Mutating a nanobody against a winged helix-turn-helix protein

The target is a winged helix-turn-helix domain-containing protein from Muribaculum intestinale: MVPIFTKFFYPVLKFLESGTVQNLKSAVLYVSDYFNLSDEDCQEKIKSGRATKVYDRVQWTMTYLKAAGLIISPKRGRYVITSKGKEVLNSDVTELNQKDLCKVSPEFEDFFHGKN

The starting nanobody, numbered sequentially like the target: EVQLLESGGGLVQPGGSLRLSCAASGRTSDILEIGWFRQAPGKGREFVATIIASFDMTYYGDSVKGRFTISRDNSKNTAYLQMNSLRAEDTAVYYCAAQTGHGGPTSKESYYDYWGQGTQVTVSS

Predicted starting complex, target first:
Amino acid sequence: MVPIFTKFFYPVLKFLESGTVQNLKSAVLYVSDYFNLSDEDCQEKIKSGRATKVYDRVQWTMTYLKAAGLIISPKRGRYVITSKGKEVLNSDVTELNQKDLCKVSPEFEDFFHGKN
Amino acid sequence: EVQLLESGGGLVQPGGSLRLSCAASGRTSDILEIGWFRQAPGKGREFVATIIASFDMTYYGDSVKGRFTISRDNSKNTAYLQMNSLRAEDTAVYYCAAQTGHGGPTSKESYYDYWGQGTQVTVSS
């Protein structure tokens, strides 16, 4: 089964820990291996049918991590970790959720609440 | 697929209270958020409240903050909206909604994938 959206936050950030610029396809491959997803899981589509569930959740994870200031996007479809993102990975946590992102980023809290 | 069923609507006097329930069935393990929206006659849907399933984080629309409380019982896959100090302007059809996808901003109805059929709340003397 493809994990719930929240489960993607940590492994996607972890994938970026080296500080090199990465793309969505590489992130999808990394998390698919991280979750030990089957071929059927990797082919499952979102309700609209426009994307796989895994790809959609990785893409939105990048949006969330960017809103929290843990990553930046220097070019469309390209992502790199920030020093703040590295600080989160240096802690003892092995999972992240929306509450964690709110705690580290007031800007994410505003984004997540839908105030804008 | 997720199915949502609202209950608990009715007629109540101003200053009264009412508790709405939203029973979820189907693939309920996919539910990230359960929220309430309302629609008064001739108006668009208004965000009321949402609860994040995993963490009991709650958010409220400005017009209901301090009067309404959203909660959930995960063992029953049910969310509740406790509505206190009801006013005439709270009269509306109340919809339960679930977000199972990517999470998006909590107050935007376009990010909620599944919707109940609605339950009427009428506040009048």

All structures and binding effects here are computed, not measured.

With Thr106 to Ala and Lys108 to Leu in CDR3, how does the nanobody compare with the incumbent, our best design so far?

Result: It is predicted to bind worse. Thr106 rests against the target's Phe112 and hydrogen-bonds to its backbone, while Lys108 only grazes target Gly114 and Asn116. The mutant cannot be placed reliably. Losing threonine's hydroxyl may matter, but the two mutations cannot be separated.

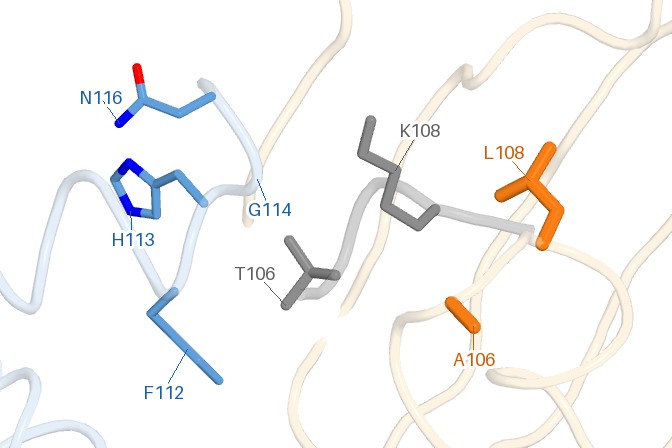
Thr106 to Ala and Lys108 to Leu, overlaid on the earlier pose near target Phe112, His113, Gly114 and Asn116, with old side chains gray, new ones orange and target residues blue. Only one of the repeated predictions is pictured each time, with dashes for its possible hydrogen bonds; a bond that most other predictions lack is treated as absent in the text.

What does His102 to Val, in CDR3, do to target engagement?

Result: It probably weakens it. The histidine lies against the target's Asp56 and Trp60, and the valine mutant finds no dependable pose. A short, branched side chain may be a poor substitute for a flat, polar ring.

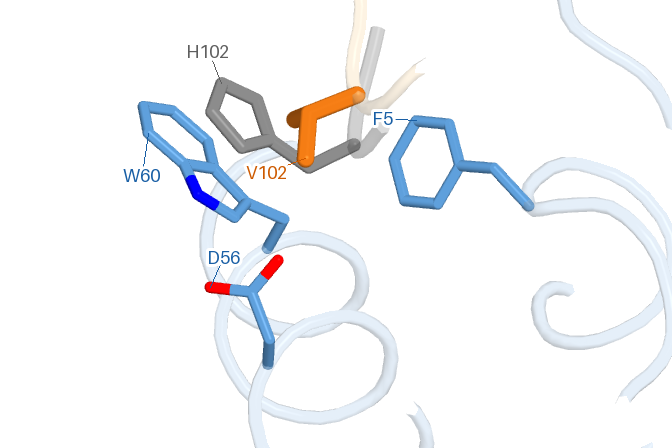
His102 to Val, with target Phe5, Asp56 and Trp60.

Does His102 to Arg bring stronger binding?

Result: No, predicted binding weakens. Arginine could in principle pair with the target's Asp56 and stack on Trp60, but no convincing complex emerges. Length and positive charge apparently do not replace histidine's fit.

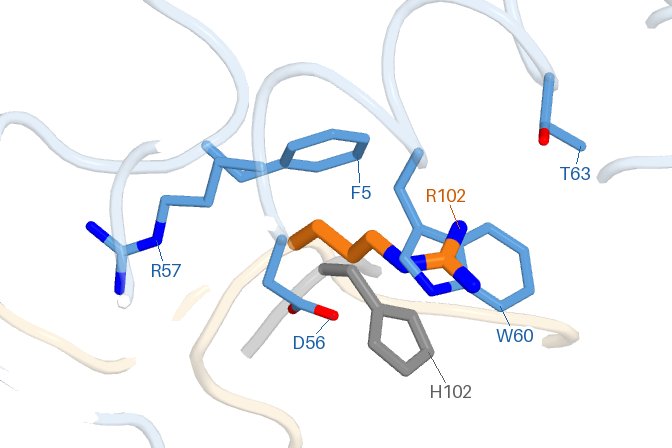
His102 to Arg, overlaid on the earlier pose near target Asp56, Arg57 and Trp60.

Is it correct that the Phe55 to Asn mutant outperforms the incumbent?

Result: No, it is predicted to underperform. Phe55, in CDR2, leans on the target's Asn97, and without it the docking is uncertain. The ring probably supplies a broad surface that a small amide cannot.

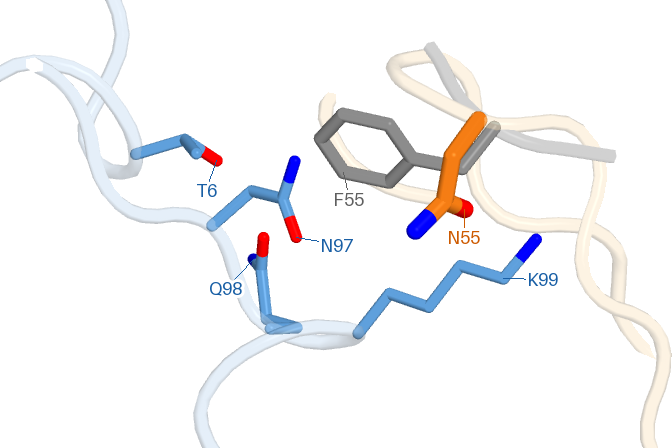
Phe55 to Asn, overlaid on the earlier pose near target Asn97, Gln98 and Lys99.

Does Tyr59 to Ile favor binding or disfavor it?

Result: The prediction disfavors it. This CDR2 tyrosine sits against the target's Phe112 and His113, while the isoleucine mutant has no settled position. Those target rings may suit an aromatic partner better than an aliphatic one.

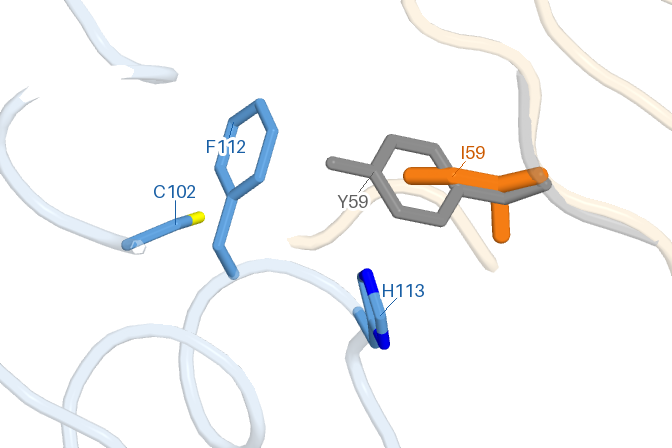
Tyr59 to Ile, overlaid on the earlier pose near target Phe112 and His113.

Is the mutant combining His102 to Phe and Ser107 to Thr better, worse or the same?

Result: Worse, by prediction. Phenylalanine keeps a ring at 102 but lacks histidine's nitrogens. Threonine adds a methyl group where Ser107 hydrogen-bonds to the backbone of target His113 and Gly114. No reliable pose results, and either mutation could be responsible.

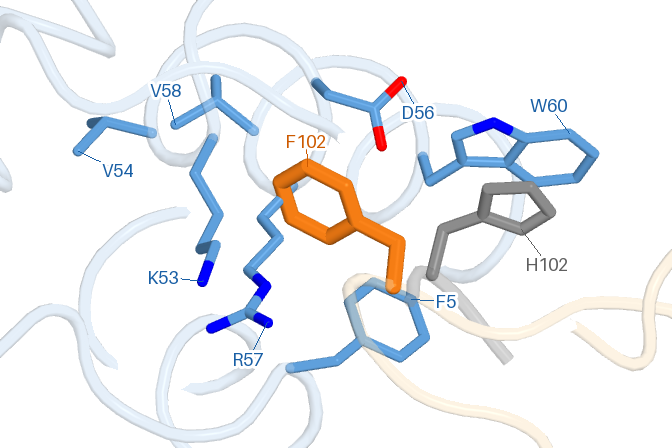
His102 to Phe, overlaid on the earlier pose near target Phe5, Asp56, Arg57 and Trp60.

Following Ile52 to Tyr in CDR2, how does the nanobody compare with the incumbent?

Result: It is predicted to bind better. Isoleucine touches the target's Phe112; tyrosine keeps that contact and also reaches target Gln98, packing and hydrogen-bonding there. That extra reach plausibly helps. Nearby, the nanobody's Asp56 gains a backbone hydrogen bond to target Lys99, and its Met57 meets Phe112, while its Tyr59 and Thr106 lose some contact with that residue. This mutant becomes the incumbent.

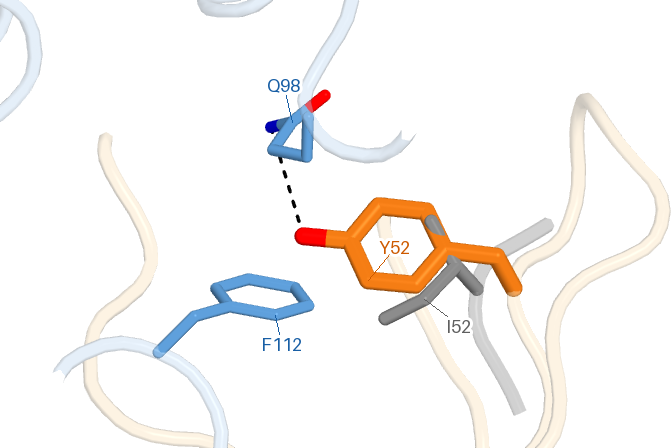
Ile52 to Tyr, with target Gln98 and Phe112.

With Tyr52 in place, what does His102 to Val do to engagement?

Result: It probably makes it far weaker. His102 now nestles against the target's Phe5 and Trp60 and hydrogen-bonds to the latter. Valine's side chain cannot make that bond, and the mutant again lacks a trustworthy pose.

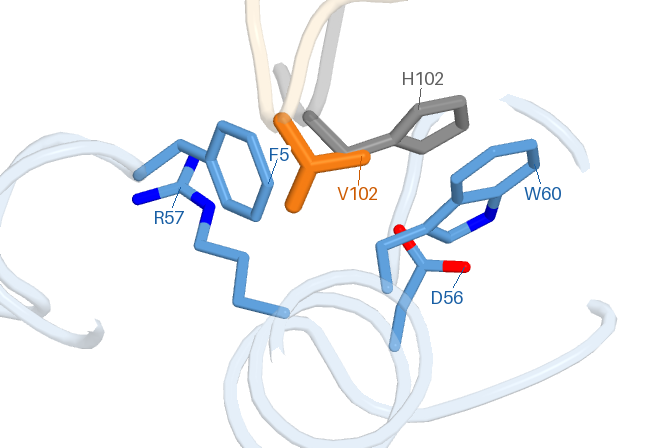
His102 to Val, overlaid on the earlier pose near target Phe5 and Trp60.

Do Lys108 to Tyr and Asp113 to Val, both in CDR3, strengthen binding?

Result: No, predicted binding weakens sharply. In the incumbent, Lys108 lies against the target's Gly114 and hydrogen-bonds to its backbone, while Asp113 just brushes target Lys47. The mutant cannot be docked with confidence. Removing either charged side chain might explain the loss.

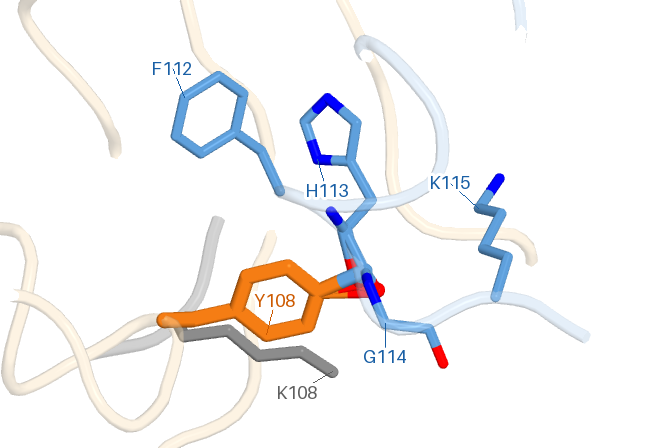
Lys108 to Tyr, with target His113, Gly114 and Lys115.

Would it be correct to say that Ser110 to Glu, in CDR3, outperforms the incumbent?

Result: Yes, it is predicted to. Neither serine nor glutamate makes lasting contact with the target, and the nanobody's Tyr52 even loses its hydrogen bond to target Gln98. The contacts do not explain the gain, but Glu110 is carried forward.

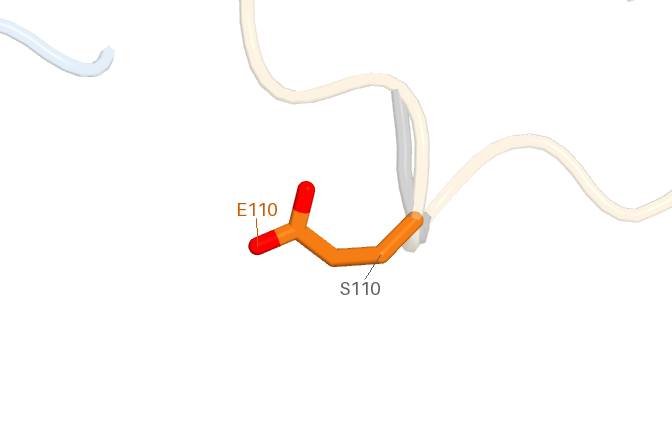
Ser110 to Glu, with no target residue close enough to draw.

Do Glu33 to Leu in CDR1 and Ser107 to His in CDR3 favor binding or disfavor it?

Result: Together they favor it in the prediction. Glu33 skims the target's Phe112, whereas leucine has no stable contact. Ser107 bonds to the backbone of target His113; histidine instead bonds to the backbone of Gly114 and rests against it.

CDR2's contacts shift too. Tyr52 leaves target Phe112 to pack and hydrogen-bond with His113, and Tyr59 trades contact with target Lys115 for a hydrogen bond to Glu109. The nanobody's Asp56 loses its bond to target Lys99. Neither mutation can be credited alone, and both join the incumbent.

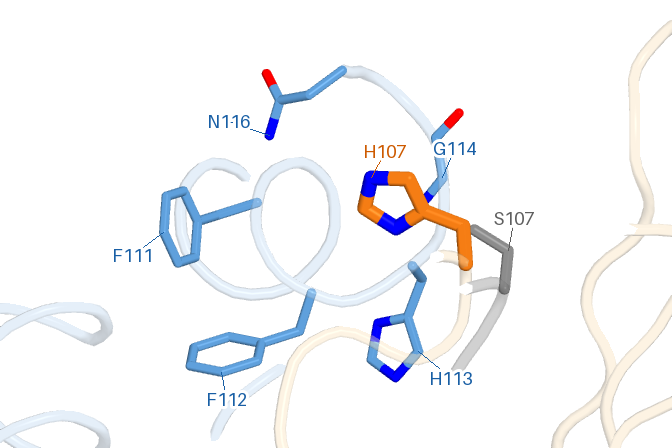
Ser107 to His, with target Phe112, His113 and Gly114.

On this new incumbent, is His102 to Val better, worse or the same?

Result: Far worse, as modelled. This time there is a pose to inspect. Valine still touches the target's Phe5 and Trp60, adding contact with Arg57 and a backbone hydrogen bond to Tyr64. But the hydrogen bond to Trp60 disappears, as does the one from the nanobody's Gly104 to Tyr64. A new salt bridge between nanobody Asp30 and target Lys53 does not compensate. Together with the arginine mutant, this suggests the site needs histidine's particular blend of shape and polarity.

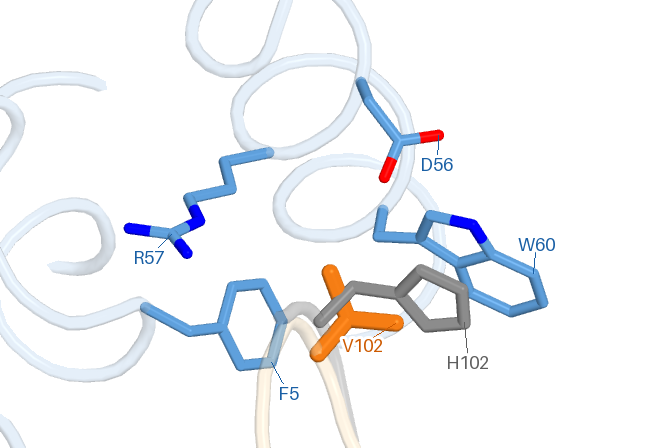
His102 to Val, with target Phe5, Arg57 and Trp60.

After Thr106 to Asn, how does the nanobody compare with the incumbent?

Result: It is predicted to bind far worse. Asparagine keeps the backbone-to-backbone bond with the target's Phe112, packs against Phe112 and His113, and hydrogen-bonds to His113. However, threonine's side-chain bond to the Phe112 backbone goes, and the nanobody's Tyr52 loses its hold on target Gln98 and His113. Gains elsewhere, including a salt bridge from nanobody Arg27 to target Glu44, fall short. Alanine also lacks the hydroxyl, so that group may help set the loop's position.

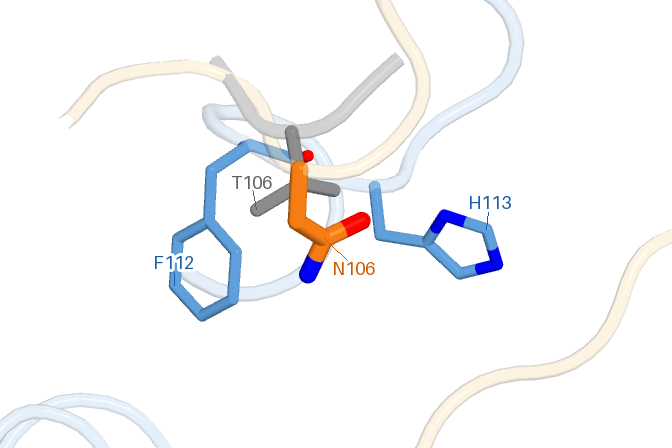
Thr106 to Asn, with target Phe112 and His113.

What does Tyr111 to Val, in CDR3, mean for engagement?

Result: Probably weaker engagement. The tyrosine only grazes the target's Trp60, and valine makes no steady contact. Yet the nanobody's Leu32 and His102 both lose target Phe5, and His102 loses its hydrogen bond to Trp60. Tyr111 may therefore brace the residues that do the binding.

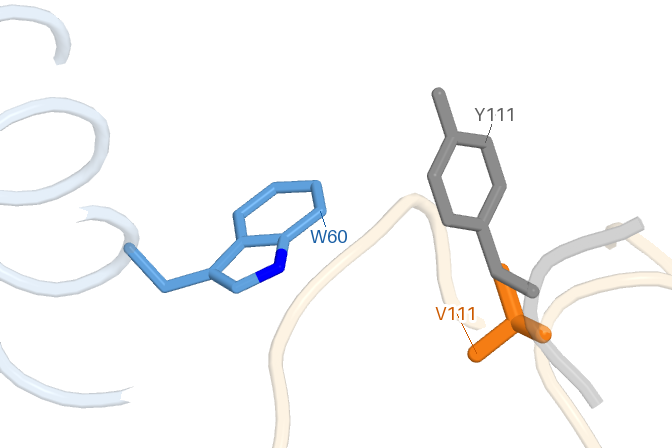
Tyr111 to Val, with target Trp60.

Does Gly101 to Arg, in CDR3, produce stronger binding?

Result: No, predicted binding falls steeply. Glycine sits just within reach of the target's Phe5 and Arg57, and the mutant has no credible pose. Arginine may crowd the site, repel Arg57 or restrict the backbone beside the nanobody's His102.

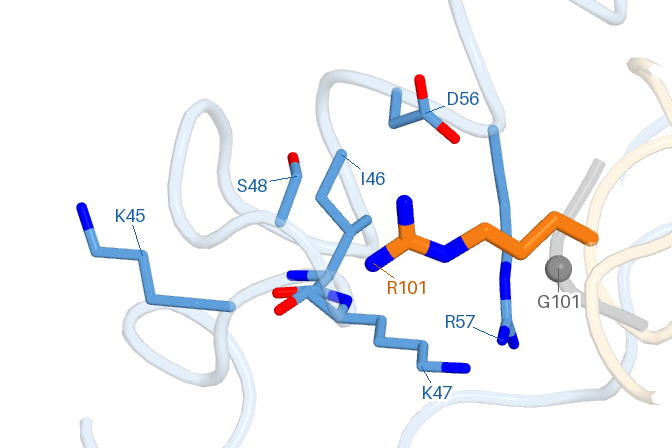
Gly101 to Arg, overlaid on the earlier pose near target Lys47, Asp56 and Arg57.

The best design carries Glu33 to Leu, Ile52 to Tyr, Ser107 to His and Ser110 to Glu. It is predicted to bind far better than the start, with moderate confidence in its interface.

Its sequence is: EVQLLESGGGLVQPGGSLRLSCAASGRTSDILLIGWFRQAPGKGREFVATIYASFDMTYYGDSVKGRFTISRDNSKNTAYLQMNSLRAEDTAVYYCAAQTGHGGPTHKEEYYDYWGQGTQVTVSS

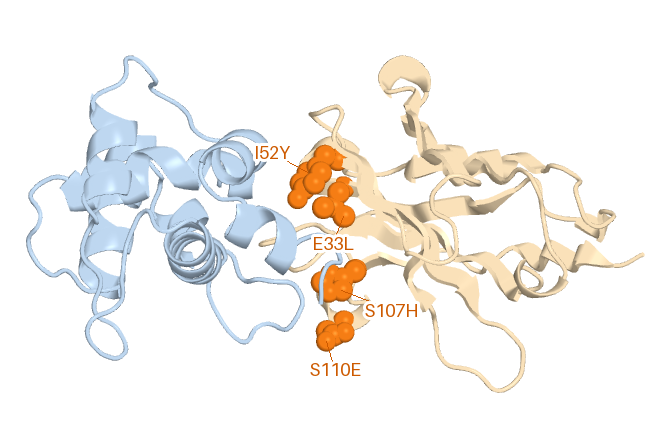
The final complex, with the target pale blue, the nanobody pale orange and the mutated side chains as orange spheres.

So what does this target want? Around its Phe5 and Trp60, the predictions favor a compact polar ring, histidine, at nanobody position 102, with Gly101 beside it and Tyr111 in support. The nanobody's Leu32 covers target Ile4 and Phe5, and its Gly104 backbone bonds to target Tyr64.

Along target Phe112 to Gly114, they favor side chains that can hydrogen-bond to backbone, notably Thr106. In CDR2 they favor aromatics: Tyr52 against target Gln98 and His113, Phe55 against Asn97 and Gln98, and Tyr59 against Glu109 and His113. The nanobody's His107 and Leu33 are supported only as a pair, and Glu110 helps for unclear reasons.

The predictions argue against replacing His102 or Thr106, shrinking the aromatics at 55, 59 or 111, or putting arginine at 101. Lys108 also seems safer kept, though it was only ever changed alongside another residue.